# Side-chain recognition between a minibinder and dTTP/UTP pyrophosphatase

The target is dTTP/UTP pyrophosphatase from Bacillota.

Target sequence: MMLILASGSPRRREILTMLGYSYEVCPANTDETLELDIPPDVAVAVLAKRKALAVAAQRPGDTVLGSDTLVYCGGTVLGKPAGPEEAKAMLRLLSGKIHQVYTGVAVVQGNREEVQVTISDVKFLPLTEQEIERYVATGEPLDKAGAYAVQGRGSALIESICGDFFAIMGLPSASVVRTLRAFGVEPDESLF

Starting minibinder: SKKELTILNIYPQKDEKTGEIKYVYVEGLVDGKLKLFRLYLENGKLMVKKNNKEPAREINLTEEFKILKRSKDPKEMEELAEKILNEFLEQE

In silico complex, binder last:
Amino acid sequence: MMLILASGSPRRREILTMLGYSYEVCPANTDETLELDIPPDVAVAVLAKRKALAVAAQRPGDTVLGSDTLVYCGGTVLGKPAGPEEAKAMLRLLSGKIHQVYTGVAVVQGNREEVQVTISDVKFLPLTEQEIERYVATGEPLDKAGAYAVQGRGSALIESICGDFFAIMGLPSASVVRTLRAFGVEPDESLF
Amino acid sequence: SKKELTILNIYPQKDEKTGEIKYVYVEGLVDGKLKLFRLYLENGKLMVKKNNKEPAREINLTEEFKILKRSKDPKEMEELAEKILNEFLEQE
């Protein structure tokens, strides 16, 4: 029995490694298109489960962890920017506002499934155009939902957080640990 | 049956202003493929919508949906969602 991370995200790998898990990475190649407009909490739950189920179909004897992250501001869902100009547009939208980060987690083992959603508030400082341009020039925002990294240089743009820092980063660490324990999966030298 | 349905998740969505459940989203496997449906009342009639491109269709199980919305029993909710979506899928 192996723990499989159904994600290519370096941030999710970092969190699982930090938590002491032994795992294999198997990115899901799933269609992330939703044919129906739905609330962001439903969307991340659906997409996280799709990723986990796609990998679980190939790994029937293993435990699969899937996840998805959406940034939601003012009625608009922000995914990964297509390039620097879209990254700047996203940062202008987030500037000086509170937005929500939705993180869906799905764990699949055989016919057992668990899906959870974590919602966190993030407030940005008002940003100047120069700050936005310089941050985008670092390259850090280009592969991240909402065009920022909470755990990197993007932390300098954030006024406050209410919620789960690790969920904003990519995986709700405490929730993931507790859920994996319920599936019989423990980190090396478990705290429990 | 021509199509096999397994209910995976039911997501009641409350209206934040009224506290009433306006939409119920149901995720299931339909012949092994993940599908998502929106269930709601329009002019007192149960409507089911499967995607943005096709119009919602009336399903003659309005009372079952009203029970689904009020239910706190996950087994009852699953059975009612299954009944509604099986009827929806038979009409395709």

All structures and outcomes described here are computed rather than measured, and real binding may differ.

## Strands 1 and 3 along the target helix

The first variant, L8D on binder strand 1, performs about as well in silico as the starting design, which remains the current lead. Leucine only grazes target K49 and E113. Aspartate forms a salt bridge with K49 but lies near the negative charge of E113, so attraction and repulsion may cancel.

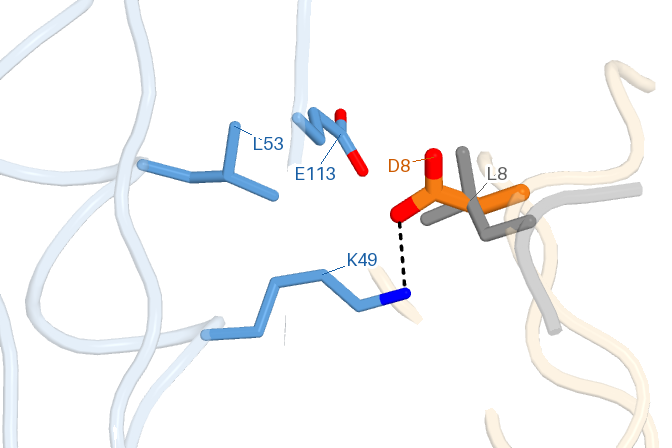
L8D beside target K49, L53 and E113, with the old side chain gray, the new one orange and target residues blue. The close-ups each come from a single predicted structure, whose polar contacts are dashed; the text follows the consensus of the predictions, so the two can differ.

L34Y, on strand 3, gives a better predicted binder and becomes the current lead. Both side chains rest against target R50. The contact is the same in kind, but a flat aromatic ring plausibly offers arginine a better surface than branched leucine does.

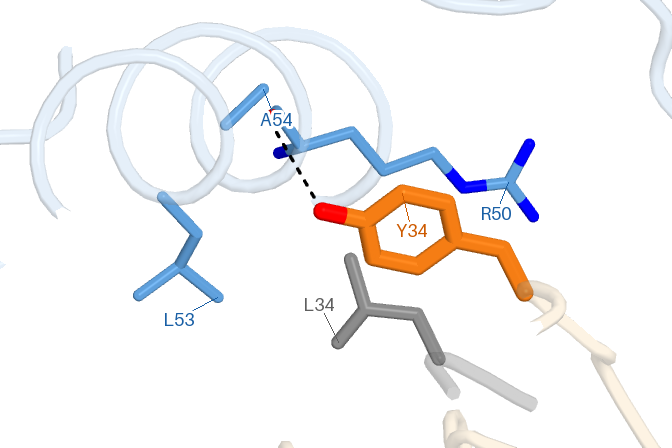
L34Y with target R50, L53 and A54.

Adding Q13K on strand 1 yields a far better predicted binder, and the swap is carried forward. Lysine keeps glutamine's contacts with target P39 and V42 and adds a salt bridge to D41. It seems well suited to this patch, with a hydrocarbon stem for the nonpolar residues and a positive tip for the acid.

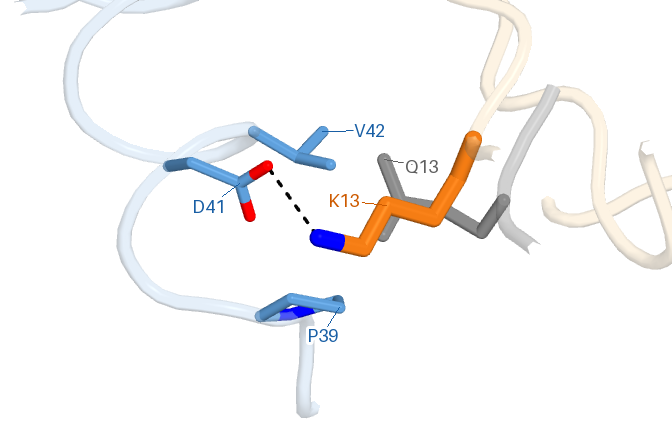
Q13K with target P39, D41 and V42.

The reversal Y34L underperforms in silico, so tyrosine stays. In the current lead the ring reaches target T30 as well as R50, whereas leucine touches only R50. This supports the idea that the site rewards a broader side chain.

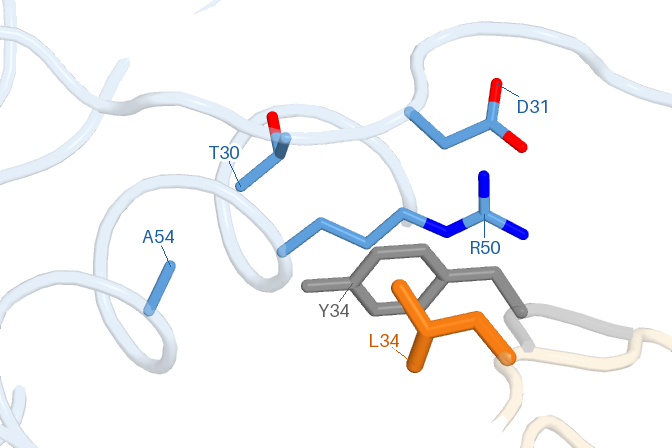
Y34L with target T30, D31, R50 and A54.

L8P leaves predicted binding about level and is not kept. Proline gives up leucine's contact with target L53, but the backbone hydrogen bond to target K49 survives. The side chain here appears to contribute little.

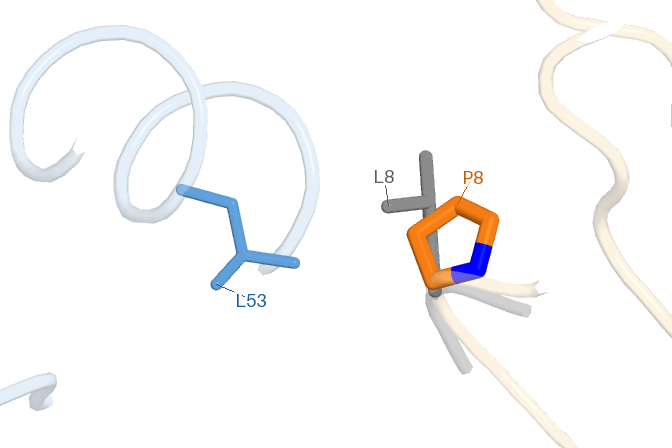
L8P beside target L53.

## Charged side chains across the sheet

E27D, on strand 2, makes a poorer predicted binder and is set aside. Glutamate lies against target V46 and forms a salt bridge with R50. The shorter aspartate pairs with target K49 instead, which also gains hydrogen bonds from binder N9 and Y11 while losing the one to the L8 backbone. Trading R50 for this rearranged network may be the cost.

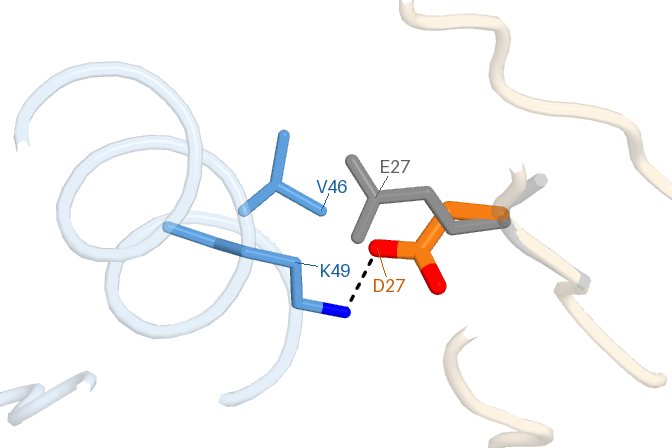
E27D near target V46 and K49, with the old binder laid onto the new pose.

With R38A on strand 3, the prediction hardly moves and the current lead stands. Arginine touches target L36 and donates a hydrogen bond to the backbone of target D37. Alanine only brushes that leucine, so the arginine's contacts seem dispensable.

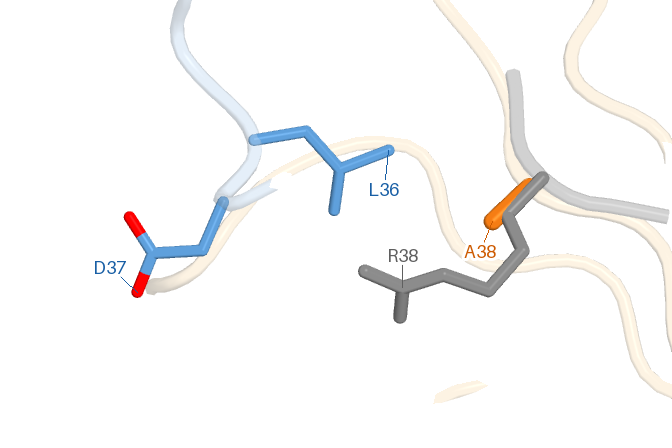
R38A with target L36 and D37.

E27R underperforms in silico by a wide margin and is dropped. The variant has no reliably predicted placement on the target, so its contacts cannot be read. A likely cause is that the acid paired with target R50 becomes a long, positive side chain facing both R50 and K49.

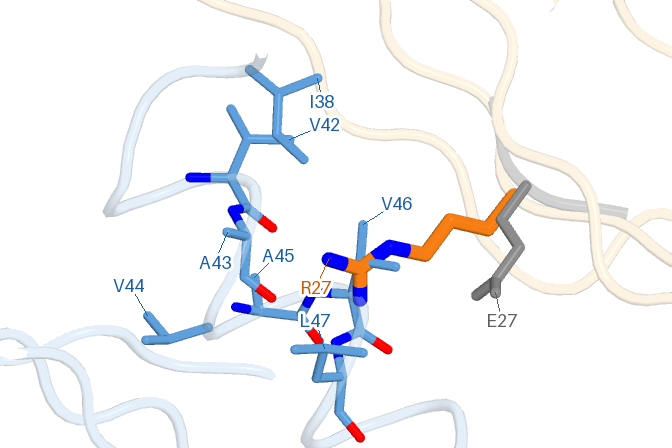
E27R laid onto the earlier design's pose, near target I38, V42, A45 and V46.

The K13Y variant is a poorer predicted binder, and lysine is retained. Tyrosine still meets target P39, D41 and V42, but a neutral hydrogen bond replaces the salt bridge to D41. Together with the result for glutamine, this points to charge as lysine's advantage.

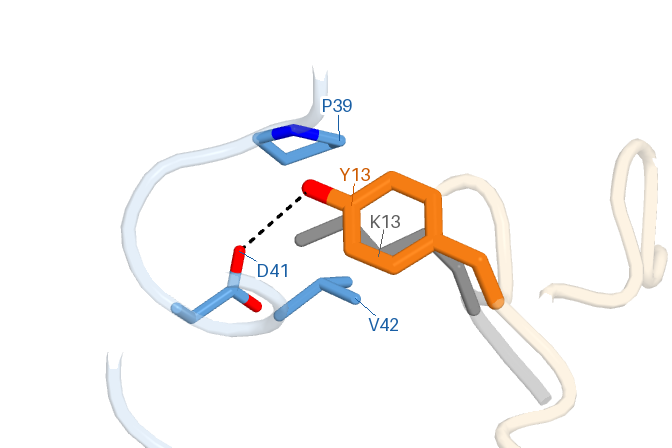
K13Y with target P39, D41 and V42.

## Around target K49, R50 and I38

N9G, on strand 1, outperforms the current lead in silico and takes its place. Asparagine sits against target K49, which glycine scarcely reaches. Nearby, target V46 gains contact with binder Y11 and loses it with binder E27. Removing the side chain may let the sheet settle differently on the helix, though the contacts do not clearly explain the gain.

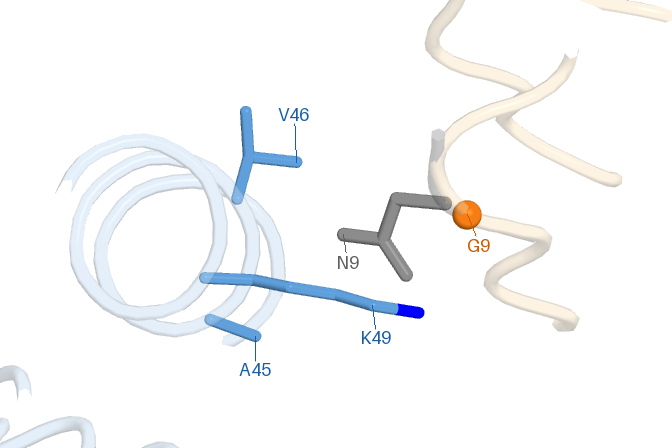
N9G with target A45, V46 and K49.

Y34E gives a poorer predicted binder and is not adopted. An acid might seem a natural partner for target R50, yet glutamate touches it without forming a salt bridge. The ring's contact with target T30 disappears, as does that of binder L8 with target L53.

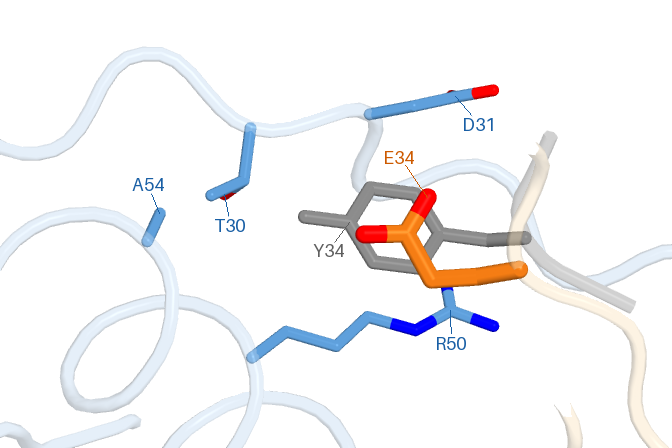
Y34E with target T30, D31, R50 and A54.

L36K, on binder strand 3, produces a far poorer predicted binder, so leucine stays. Binder L36 makes a hydrophobic contact with target I38, while the lysine variant cannot be placed with any certainty. Forcing a charge into this nonpolar spot probably strips it of water without supplying a partner.

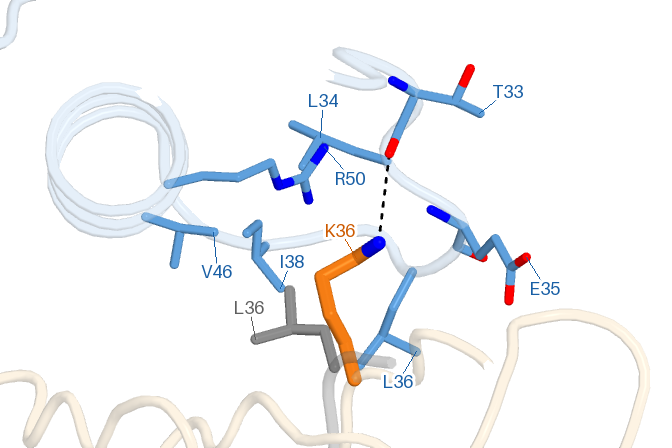
Binder swap L36K among target L34, L36, I38, V46 and R50.

Y34D underperforms in silico and is discarded. Aspartate does form a salt bridge with target R50, but it misses T30, and binder L36 loses touch with target I38. Leucine, glutamate and aspartate all trail tyrosine, which suggests that the ring's breadth and reach matter more here than charge pairing.

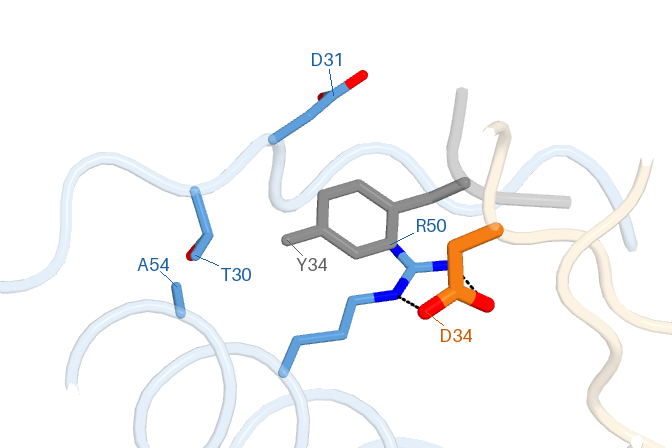
Y34D with target T30, D31, R50 and A54.

## Strand 2 opposite the helix

E27D, now made on the design carrying G9, outperforms in silico and becomes the current lead. Aspartate keeps the salt bridge to target R50 and also nestles against V46 and R50. Binder K13 sits less snugly on target D41 but retains its salt bridge.

With N9 present, the same swap turns the acid toward target K49 and underperforms. The two backgrounds differ only at binder position 9, so glycine there apparently lets the shorter acid engage R50. The value of a swap can depend on a residue in the neighboring strand.

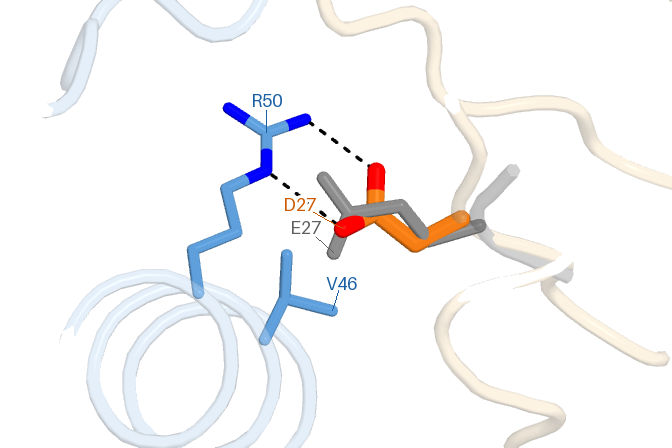
E27D with target V46 and R50.

D27Y is a far poorer predicted binder, and aspartate is kept. Tyrosine still touches target V46 but offers R50 only a hydrogen bond, and binder Y34 loses its contact with target T30. Loss of the negative charge is the likely cause, perhaps compounded by bulk.

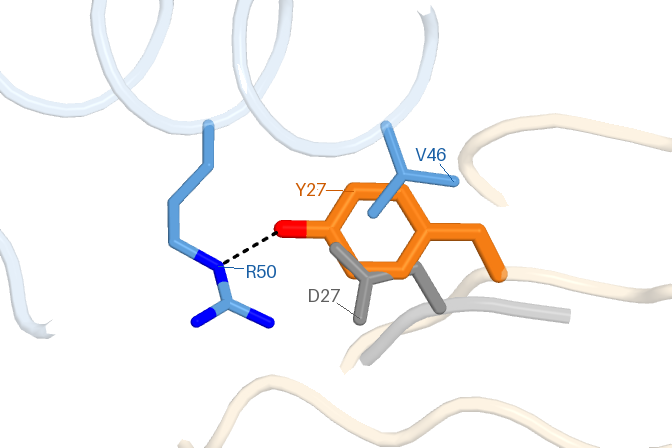
D27Y with target V46 and R50.

## The target loop from E35 to D37

The R38Y variant underperforms heavily in silico and goes no further. Tyrosine loses the hydrogen bond to the target D37 backbone and only skims target L36, but alanine does the same without penalty. The difference may lie elsewhere: binder D27 loses its close fit against target V46 and R50 and gains a salt bridge to target K49, which releases the binder's L8 backbone. The rigid ring may disturb how the whole sheet sits.

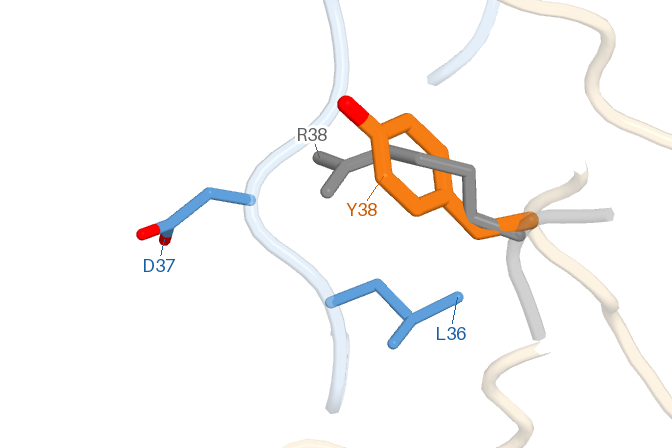
R38Y with target L36 and D37.

N52E, in a binder loop, is on a par with the current lead in silico and is not carried forward. Glutamate gives up some of asparagine's hydrogen bonding to target E35 and D37, yet stays against target L36 and still bonds to the D37 backbone. The backbone-to-backbone hydrogen bond with E35 also persists, which may explain the tolerance.

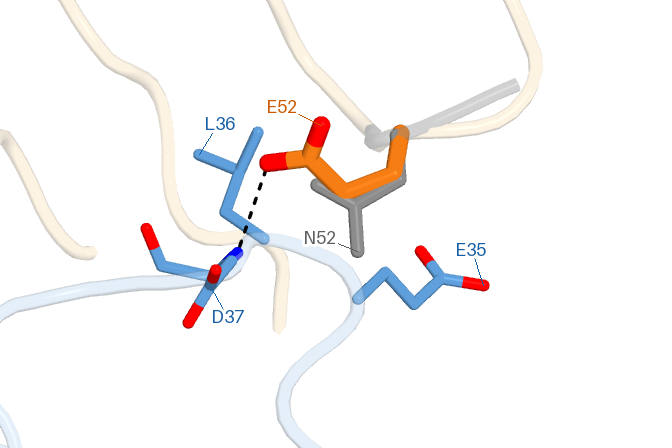
N52E with target E35, L36 and D37.

R38Q makes no appreciable difference to predicted binding, so arginine remains. Like alanine, glutamine makes only glancing contact with target L36 and lacks the bond to the D37 backbone. The position seems to accept small or flexible side chains.

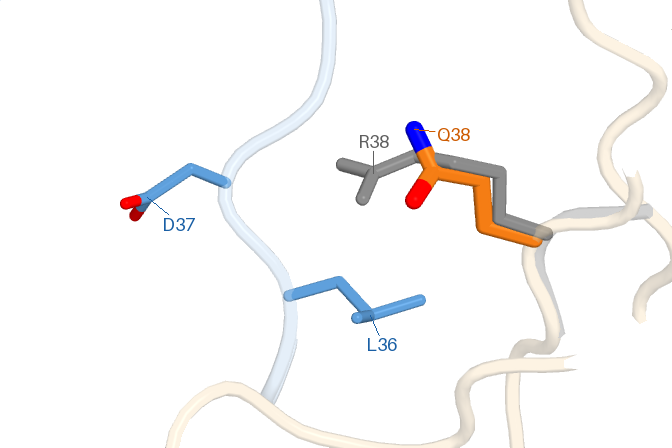
R38Q with target L36 and D37.

## The interface as a whole

The best design overall carries N9G, Q13K, E27D and L34Y. It is a far better predicted binder than the start, and its interface is modelled with confidence.

Final sequence: SKKELTILGIYPKKDEKTGEIKYVYVDGLVDGKYKLFRLYLENGKLMVKKNNKEPAREINLTEEFKILKRSKDPKEMEELAEKILNEFLEQE

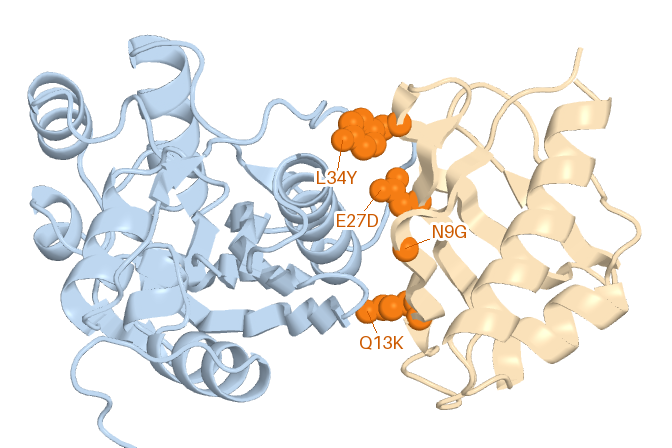
The final complex, with the target pale blue, the binder pale orange and the side chains that differ from the start as orange spheres.

The predictions favor a binder that covers a hydrophobic patch and pairs with the charges on either side of it. Binder Y11, Y25 and L36 together cover target I38, P39, V42, A45 and V46, although the two tyrosines are not tested by any swap. On one flank, lysine at binder position 13 is favored opposite target D41. On the other, target R50 is best served by an acid at position 27 and tyrosine at position 34. Aspartate is the preferred acid when position 9 is glycine, and glutamate when it is asparagine.

Binder positions 8 and 52, which hydrogen-bond through their backbones, tolerate the swaps tried, and position 38 accepts alanine or glutamine. The predictions most strongly disfavor lysine at hydrophobic position 36, arginine or tyrosine in place of the acid at 27, and tyrosine at 38. They also weigh against giving up the positive charge at 13 or the ring at 34, even when losing the ring brings a new salt bridge.